# Substitutions in a minibinder against a SpoIIAA-like protein

The target is a SpoIIAA-like protein from Flavobacteriaceae.

Target sequence: MCVINKWESEGFIYEASGIVTTDEIIEATEAFYNVPEGFVPRYQIVNALKVEDIYYNPVELVNIAADDLAFSRKYPEMKIALIAKEGPVMDNMMKYLKISWAINNAWEFRVFSSLDAARDWLGLIPA

Starting binder sequence: SRKEIEKRHDELADELQDVPEKLKEAEKEGASEEEIERLKKERKRVKKQLVDNIIEFLEKYVQ

Modelled complex:
Amino acid sequence: MCVINKWESEGFIYEASGIVTTDEIIEATEAFYNVPEGFVPRYQIVNALKVEDIYYNPVELVNIAADDLAFSRKYPEMKIALIAKEGPVMDNMMKYLKISWAINNAWEFRVFSSLDAARDWLGLIPA
Amino acid sequence: SRKEIEKRHDELADELQDVPEKLKEAEKEGASEEEIERLKKERKRVKKQLVDNIIEFLEKYVQ
């Protein structure tokens, strides 16, 4: 199971593949919370197009949303691009989104089916 | 009420966000293992409170 993390000049990219558990997502998200010195994160991209399956636990999704809500208090102006194929992975992303919206997380969340669409939304040129 | 639970989300989120910065500062200043452990327990306690409050909110207002 693999989640690969990369810092870009203004944001962060997760690249996930295979079978992913929520514990693995939590561990990868902690890398994002450790912002490198001199960076101010303005976006996060979660590219899950290569993910075959996700083991989810509804309580674990709440744990992720709680950590993100806390982090959003320091960086409230964030755009989060969630990228997946239609199916179980997309459904899981929508469940997380519903929780984050319900608890009034200040971040702007959007779902895409391609990395190019996500980067266009974020204004990341050249496409 | 809904507003009270939402306000509590904000308060708990602020408390939870503070602890990682306190831990980072404590480690830089050479704080005792006891102080670091206390801060880690505080983080766990506050996160549990936030998670419990979110679950209550989802049960009452999102079903």

All structures and binding outcomes here are computational predictions, and none has been measured.

## Design 1: Glu27 to Ile

The binder bearing Glu27 to Ile is predicted to stick to the target about as well as the template, meaning the best design so far, here the starting sequence. Position 27 lies in the binder's first helix, and neither side chain makes a lasting contact with the target. The extra hydrophobic surface appears to have no partner, and Glu27 stays.

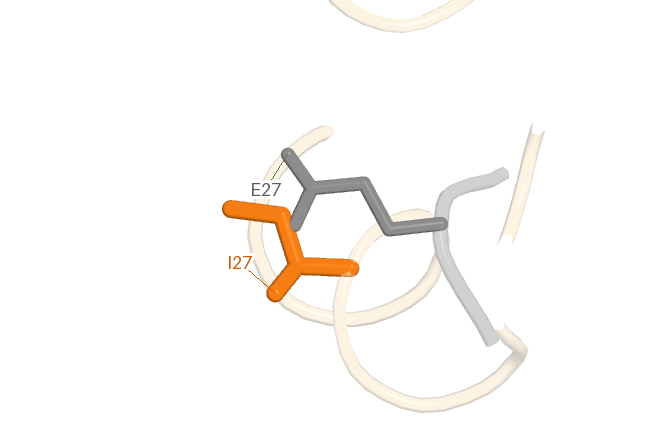
Glu27 to Ile, with the old side chain gray and the new one orange; target residues, blue in the close-ups, are too distant to appear here. Throughout, dashed lines are the polar contacts of just the one model drawn; the text counts only contacts that most of the models share.

## Design 2: Asp14 to Glu, Gln17 to Trp and Ile55 to Lys

By the model's reckoning, this variant is a weaker binder than the template. In the first helix, Glu14 keeps the salt bridge to target Arg73, and Trp17 meets the same target residues as the glutamine: Ala70, Arg73 and Lys74. In the second helix, Ile55 rests against target Val62, whereas Lys55 only grazes it and Val59. The larger ring finds no new partner and a hydrophobic contact fades, but the loss cannot be assigned to one substitution. None is kept.

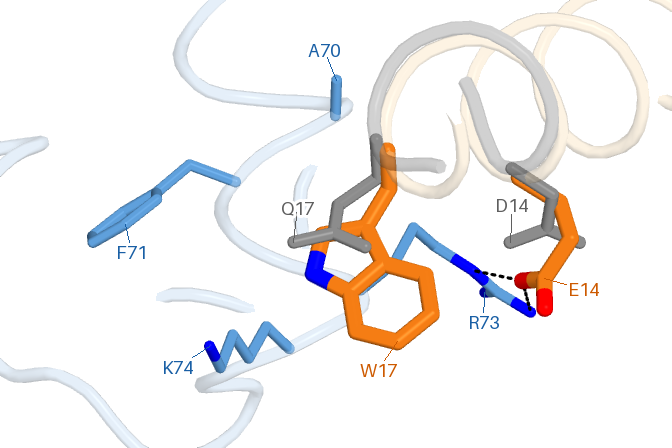
Gln17 to Trp and Asp14 to Glu beside target Ala70, Phe71, Arg73 and Lys74.

## Design 3: Glu21 to Leu, Ile54 to Tyr and Leu58 to Phe

This variant loses much of its predicted affinity, and the model cannot place it reliably on the target. In the template, Glu21 pairs with target Lys74, Ile54 sits among target Val62, Ala66 and Ile103, and Leu58 touches target Ile99. Removing a salt bridge and crowding a hydrophobic patch with rings could both contribute. The template stands.

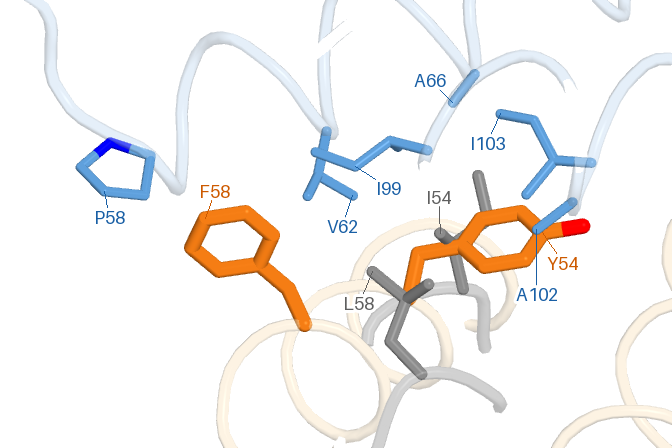
Ile54 to Tyr and Leu58 to Phe near target Val62, Ala66, Ile99 and Ile103.

## Design 4: Lys47 to His

The Lys47 to His variant is expected to bind about as strongly as the template. Lys47, in the second helix, lies along target Asn63 and Asp67 and forms a salt bridge with the aspartate. Histidine stays against Asn63 and hydrogen bonds to its backbone and to Asp67. These bonds seem to compensate for the lost charge pair, and Lys47 remains.

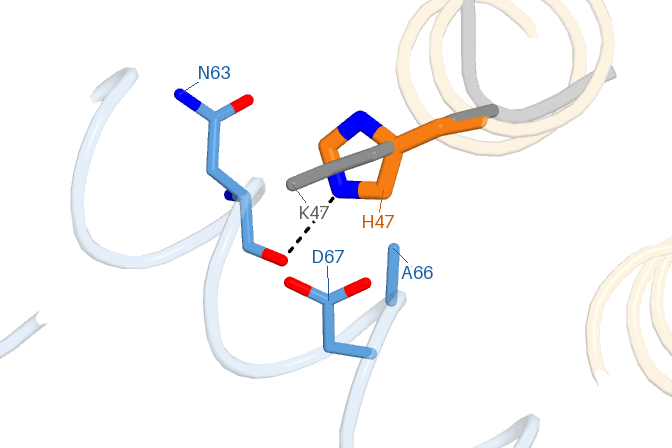
Lys47 to His beside target Asn63, Ala66 and Asp67.

## Design 5: Leu50 to Phe

Next to the template, the Leu50 to Phe variant binds far worse in the prediction, with no dependable bound arrangement. Leu50 reaches from the second helix to target Ala66. An alanine lets a neighboring helix approach closely, so there may be too little room for a rigid ring, even a hydrophobic one. Leucine is retained.

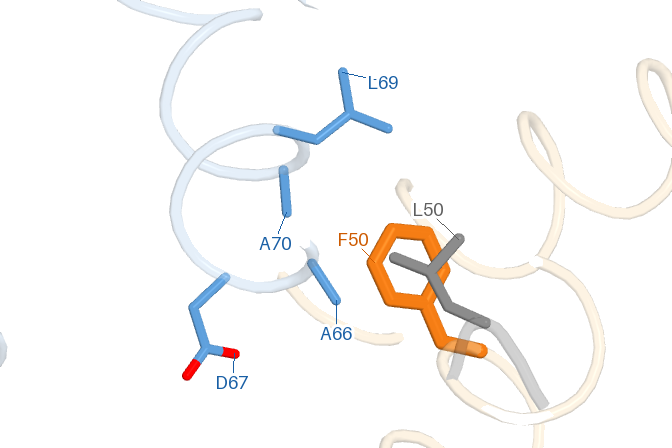
Leu50 to Phe near target Ala66, Asp67, Leu69 and Ala70.

## Design 6: His9 to Arg

The binder bearing His9 to Arg is predicted to hold the target far better than the template. His9, early in the first helix, touches only target Ile103. Arginine keeps that contact, extends to target Leu69 and donates a hydrogen bond to the Ile103 backbone. Its long aliphatic stem and polar tip plausibly suit a spot where hydrophobic side chains adjoin an available carbonyl. This design becomes the template.

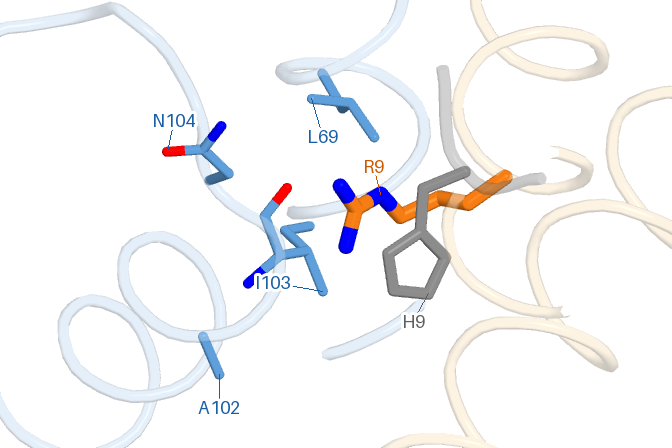
His9 to Arg among target Leu69, Ala102, Ile103 and Asn104.

## Design 7: Arg9 to Lys, Ala13 to Leu and Leu16 to Phe

The model rates this variant a weaker binder than the template. Lys9 preserves the backbone hydrogen bond but gives up the packing against target Leu69 and Ile103. Leu13 adds target Ala70 to alanine's partners, Leu69 and Arg73, while Phe16 meets Ala70 as leucine does.

Elsewhere, binder Gln17 gains hydrogen bonds, but Asp10, Lys47 and Phe57 lose packing against target Arg73, Asp67 and Ala102, respectively. The added bulk may shift how the helices sit, although its effect cannot be separated from the loss of arginine. The template is unchanged.

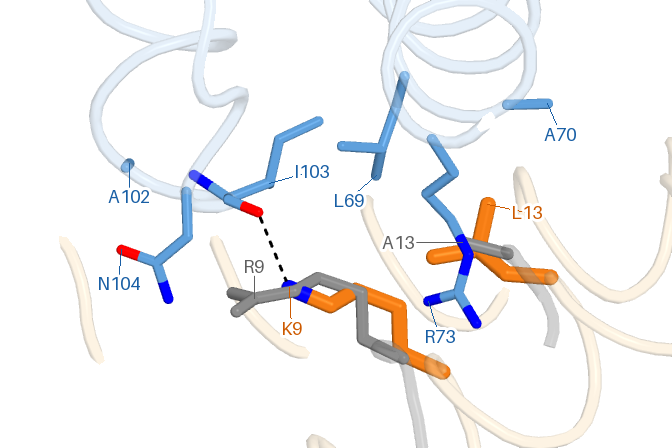
Arg9 to Lys and Ala13 to Leu near target Leu69, Ala70, Arg73 and Ile103.

## Design 8: Ala13 to Asp, Leu16 to Phe and Val51 to Phe

This variant suffers a large drop in computed affinity, and its position on the target becomes uncertain. Aspartate brings a charge to where Ala13 nestles against target Leu69 and Arg73. The rings replace Leu16, next to target Ala70, and Val51, next to target Val62 and Asn63. Charge burial and crowding are both possible causes, and all three substitutions are dropped.

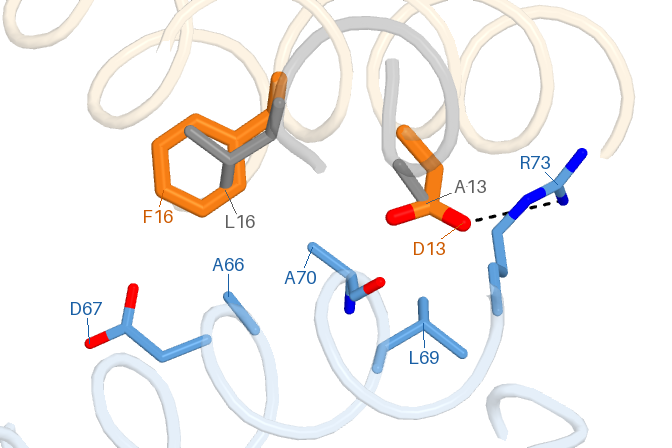
Ala13 to Asp and Leu16 to Phe near target Ala66, Leu69, Ala70 and Arg73.

## Design 9: Lys47 to His

With Arg9 now present, the Lys47 to His variant is predicted to bind about as strongly as the template. Histidine again trades the salt bridge for hydrogen bonds to target Asp67 and the Asn63 backbone. Binder Arg43 also pairs with Asp67, perhaps taking over the lysine's electrostatic role. The template keeps Lys47.

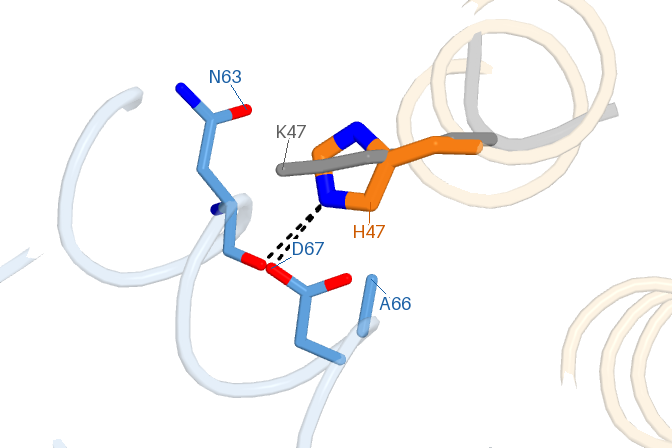
Lys47 to His facing target Asn63, Ala66 and Asp67.

## Design 10: Arg9 to Ile, Leu16 to Asp and Phe57 to Leu

Compared with the template, this variant is modelled as binding worse. Ile9 cannot donate a side-chain hydrogen bond and only brushes target Leu69 and Ile103. Asp16 still meets target Ala70 but places a negative charge near target Asp67. At position 57, leucine contacts target Ile103 where phenylalanine contacts Ala102. Shorter reach at 9 and repulsion at 16 are reasonable explanations, though neither is isolated. Nothing carries forward.

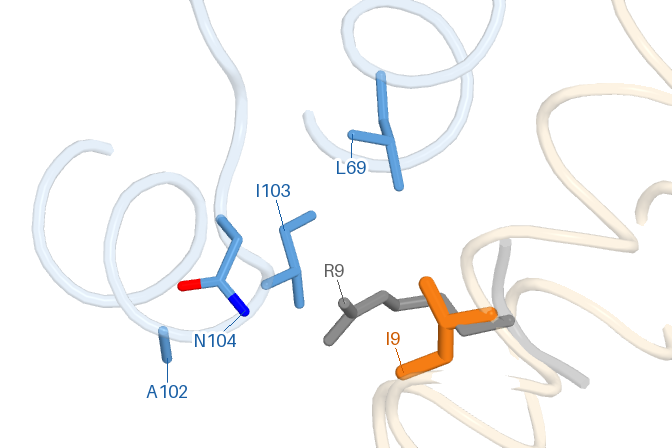
Arg9 to Ile near target Leu69, Ala102, Ile103 and Asn104.

## Design 11: Leu58 to Tyr

The binder bearing Leu58 to Tyr should, by the prediction, stick about as well as the template. Tyrosine, near the end of the second helix, keeps leucine's contact with target Ile99 and adds Lys98. There seems to be room for a ring here, which makes Phe58 a less likely culprit in design 3. With no clear gain, Leu58 stays.

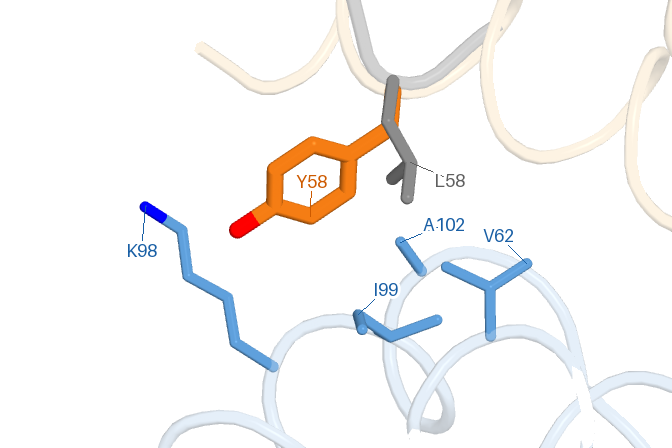
Leu58 to Tyr beside target Val62, Lys98, Ile99 and Ala102.

## Design 12: Ile55 to Gly

In the model's estimate, the Ile55 to Gly variant is about as good a binder as the template. Glycine gives up the contact with target Val62, suggesting that Ile55 contributes little. Binder Phe57 picks up target Ile103, while Arg9 loses its hydrogen bond to that residue's backbone, so that bond alone may not explain arginine's advantage. Ile55 is retained.

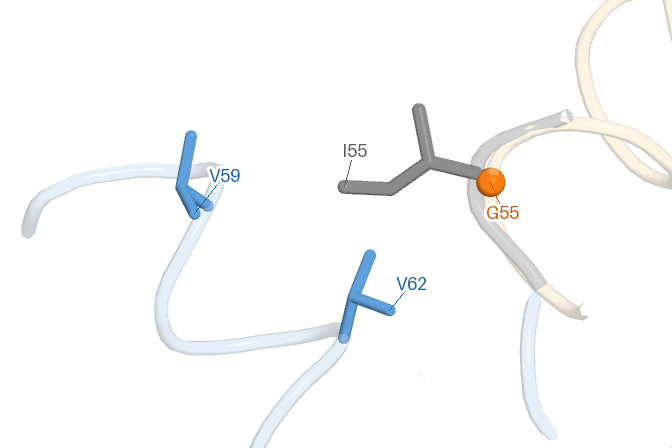
Ile55 to Gly next to target Val59 and Val62.

## Design 13: Gln17 to Arg, Lys47 to Glu and Leu50 to Arg

This variant loses a great deal of predicted affinity and has no trustworthy placement. Gln17 lies against target Ala70 and Arg73, so arginine there would approach a like charge. Glu47 would turn the salt bridge with target Asp67 into a repulsion, and Arg50 would put a long, charged side chain into leucine's place at target Ala66. Any of these could be responsible, and the template stands.

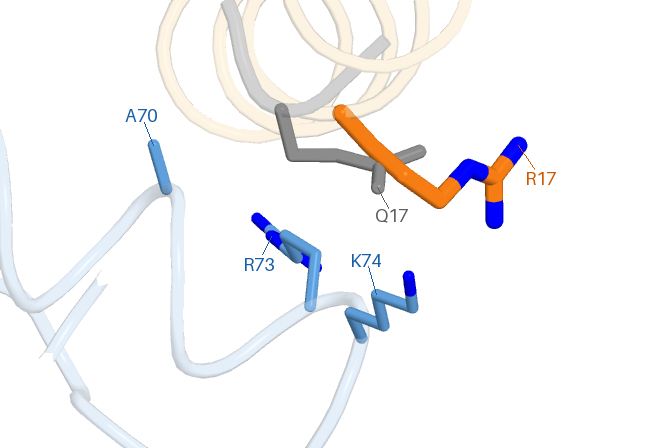
Gln17 to Arg near target Ala70, Arg73 and Lys74, with the variant laid onto the template's pose.

## Design 14: Asp10 to Glu, Ala13 to Leu and Phe57 to Pro

This variant is expected to bind much less strongly than the template, and no convincing complex emerges. Glutamate lengthens the side chain through which Asp10 pairs with target Arg73, and leucine adds bulk where Ala13 meets target Leu69 and Arg73. Proline removes the ring touching target Ala102 and may distort the second helix. Leu13 allows a bound arrangement in design 7, so it is unlikely to be the whole explanation. None is adopted.

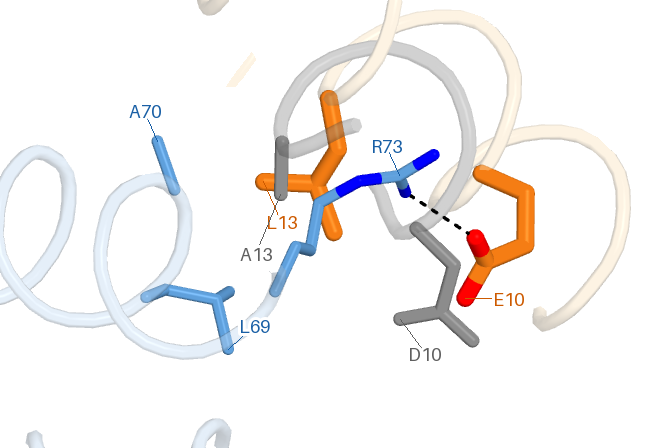
Ala13 to Leu and Asp10 to Glu near target Leu69, Ala70 and Arg73.

## Design 15: Lys47 to Tyr

Set beside the template, the Lys47 to Tyr variant binds about equally well in the model. Tyrosine lies against target Asn63 and Asp67 and hydrogen bonds to the Asn63 backbone, while binder Arg43 supplies a salt bridge to Asp67. Binder Val51 and Phe57 slip away from target Val62 and Ala102, respectively. Position 47 apparently needs no positive charge of its own, but the template keeps lysine.

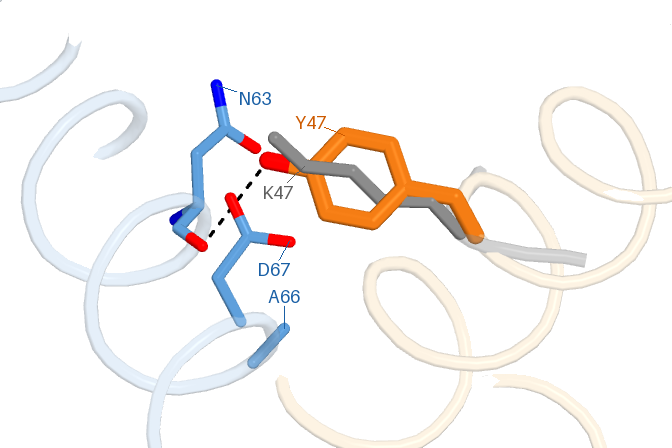
Lys47 to Tyr beside target Asn63, Ala66 and Asp67.

## Design 16: Ala13 to Met

The binder bearing Ala13 to Met is predicted to stick far worse than the template. Methionine touches the same target residues as alanine, Leu69 and Arg73, but its neighbors suffer. Binder Asp10 loses both its packing and its salt bridge with Arg73, and Arg9 loses its hydrogen bond to the target Ile103 backbone. The longer side chain may act as a wedge, consistent with the losses in every design that enlarges position 13. Ala13 stays.

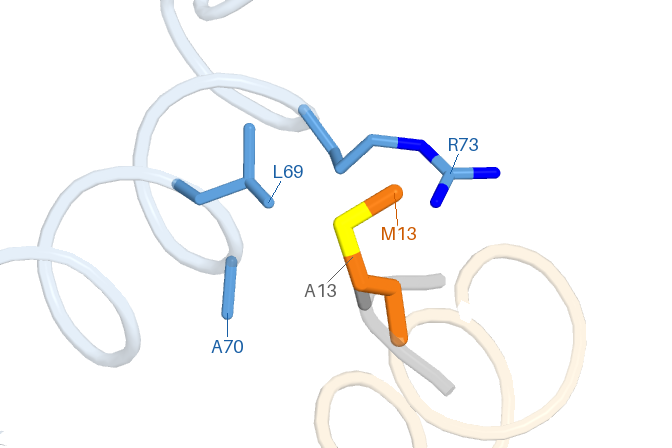
Ala13 to Met facing target Leu69, Ala70 and Arg73.

## Design 17: Arg9 to Asn, Gln17 to Val and Leu50 to Tyr

By the model's reckoning, this variant is a much weaker binder than the template, without a reliable pose. Asparagine lacks arginine's reach toward target Leu69 and Ile103, and valine shortens the side chain meeting target Ala70 and Arg73. Tyrosine again puts a ring opposite target Ala66. That could suffice, given Phe50 in design 5, but the other substitutions may contribute. The template is unchanged.

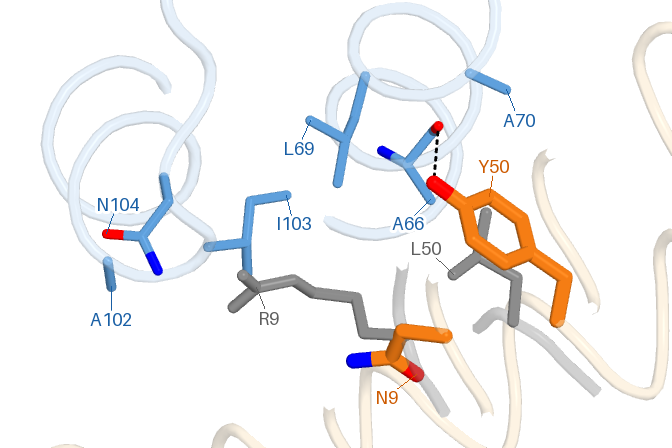
Leu50 to Tyr and Arg9 to Asn near target Ala66, Leu69, Ala70 and Ile103.

## Design 18: Pro20 to Arg, Glu21 to Asp and Lys47 to His

This variant gains a great deal of predicted affinity over the template. Pro20, in the first helix, has no stable target contact. Arg20 reaches target Tyr33 and engages target Asp67 through both a salt bridge and a backbone hydrogen bond. Replacing proline may also steady the helix. Asp21 preserves the salt bridge to target Lys74 and lies against it, while His47 again hydrogen bonds to target Asp67 and the Asn63 backbone. Binder Gln17 gains target Phe71, and Phe57 loses target Ala102.

His47 alone makes little predicted difference, which points toward positions 20 and 21. Arg20 has the most suggestive new contacts, but it is not tested separately. All three substitutions carry forward.

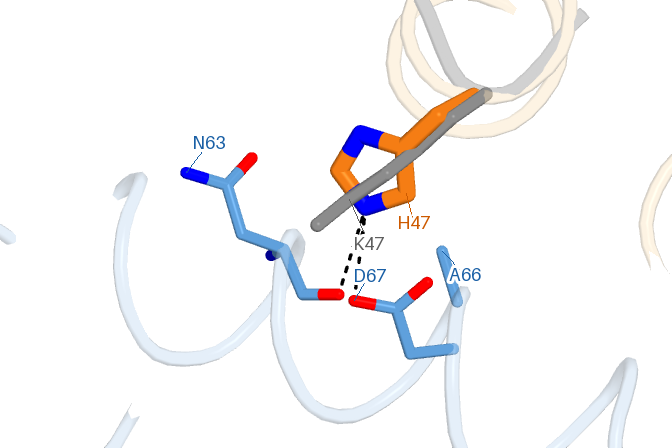
Lys47 to His alongside target Asn63, Ala66 and Asp67.

## The resulting binder

Design 18 is the best overall, combining His9 to Arg, Pro20 to Arg, Glu21 to Asp and Lys47 to His. It is predicted to bind far better than the starting sequence, with a confidently modelled interface.

Final binder sequence: SRKEIEKRRDELADELQDVRDKLKEAEKEGASEEEIERLKKERKRVHKQLVDNIIEFLEKYVQ

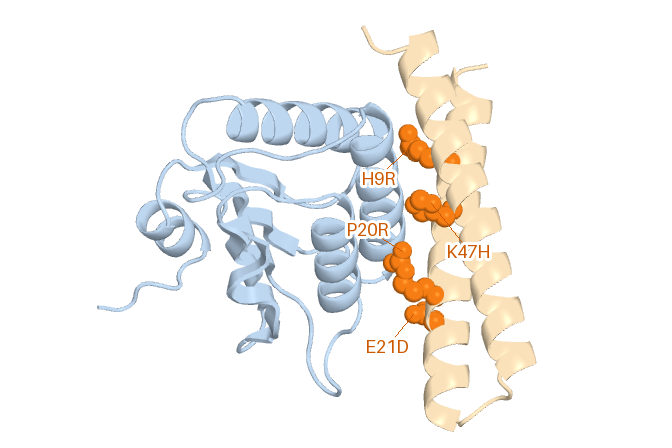
The whole final complex, with the target pale blue, the binder pale orange and the side chains that differ from the start as orange spheres.

## What this target wants from a binder

The predictions favor a close hydrophobic fit against the target helix bearing Ala66, Leu69 and Ala70. On the binder, that means a small residue at 13 and leucine at 50, the two positions where a single enlargement causes a large predicted loss. Binder Leu16 and Ile54 complete this surface, with Ile54 also meeting target Val62 and Ile103, though both are varied only in combinations.

Around that center, the predictions favor long polar side chains and complementary charges. Arg9 gives the clearest individual gain, spanning target Leu69 and Ile103. Binder Asp10 and Asp14 pair with target Arg73, and Asp21 with target Lys74. The best design also brings Arg20 to target Tyr33 and Asp67, and its Lys24 hydrogen bonds to the target Val35 backbone.

Other binder positions look permissive: 47 accepts lysine, histidine or tyrosine, 58 accepts tyrosine, 55 tolerates glycine, and 27 lies outside the interface. The predictions argue most clearly against added bulk at 13 and rings at 50. On weaker evidence from combined substitutions, they also discourage shortening Arg9, introducing proline at 57, placing acids at 16 or 47 near target Asp67, and putting a positive charge at 17 beside target Arg73.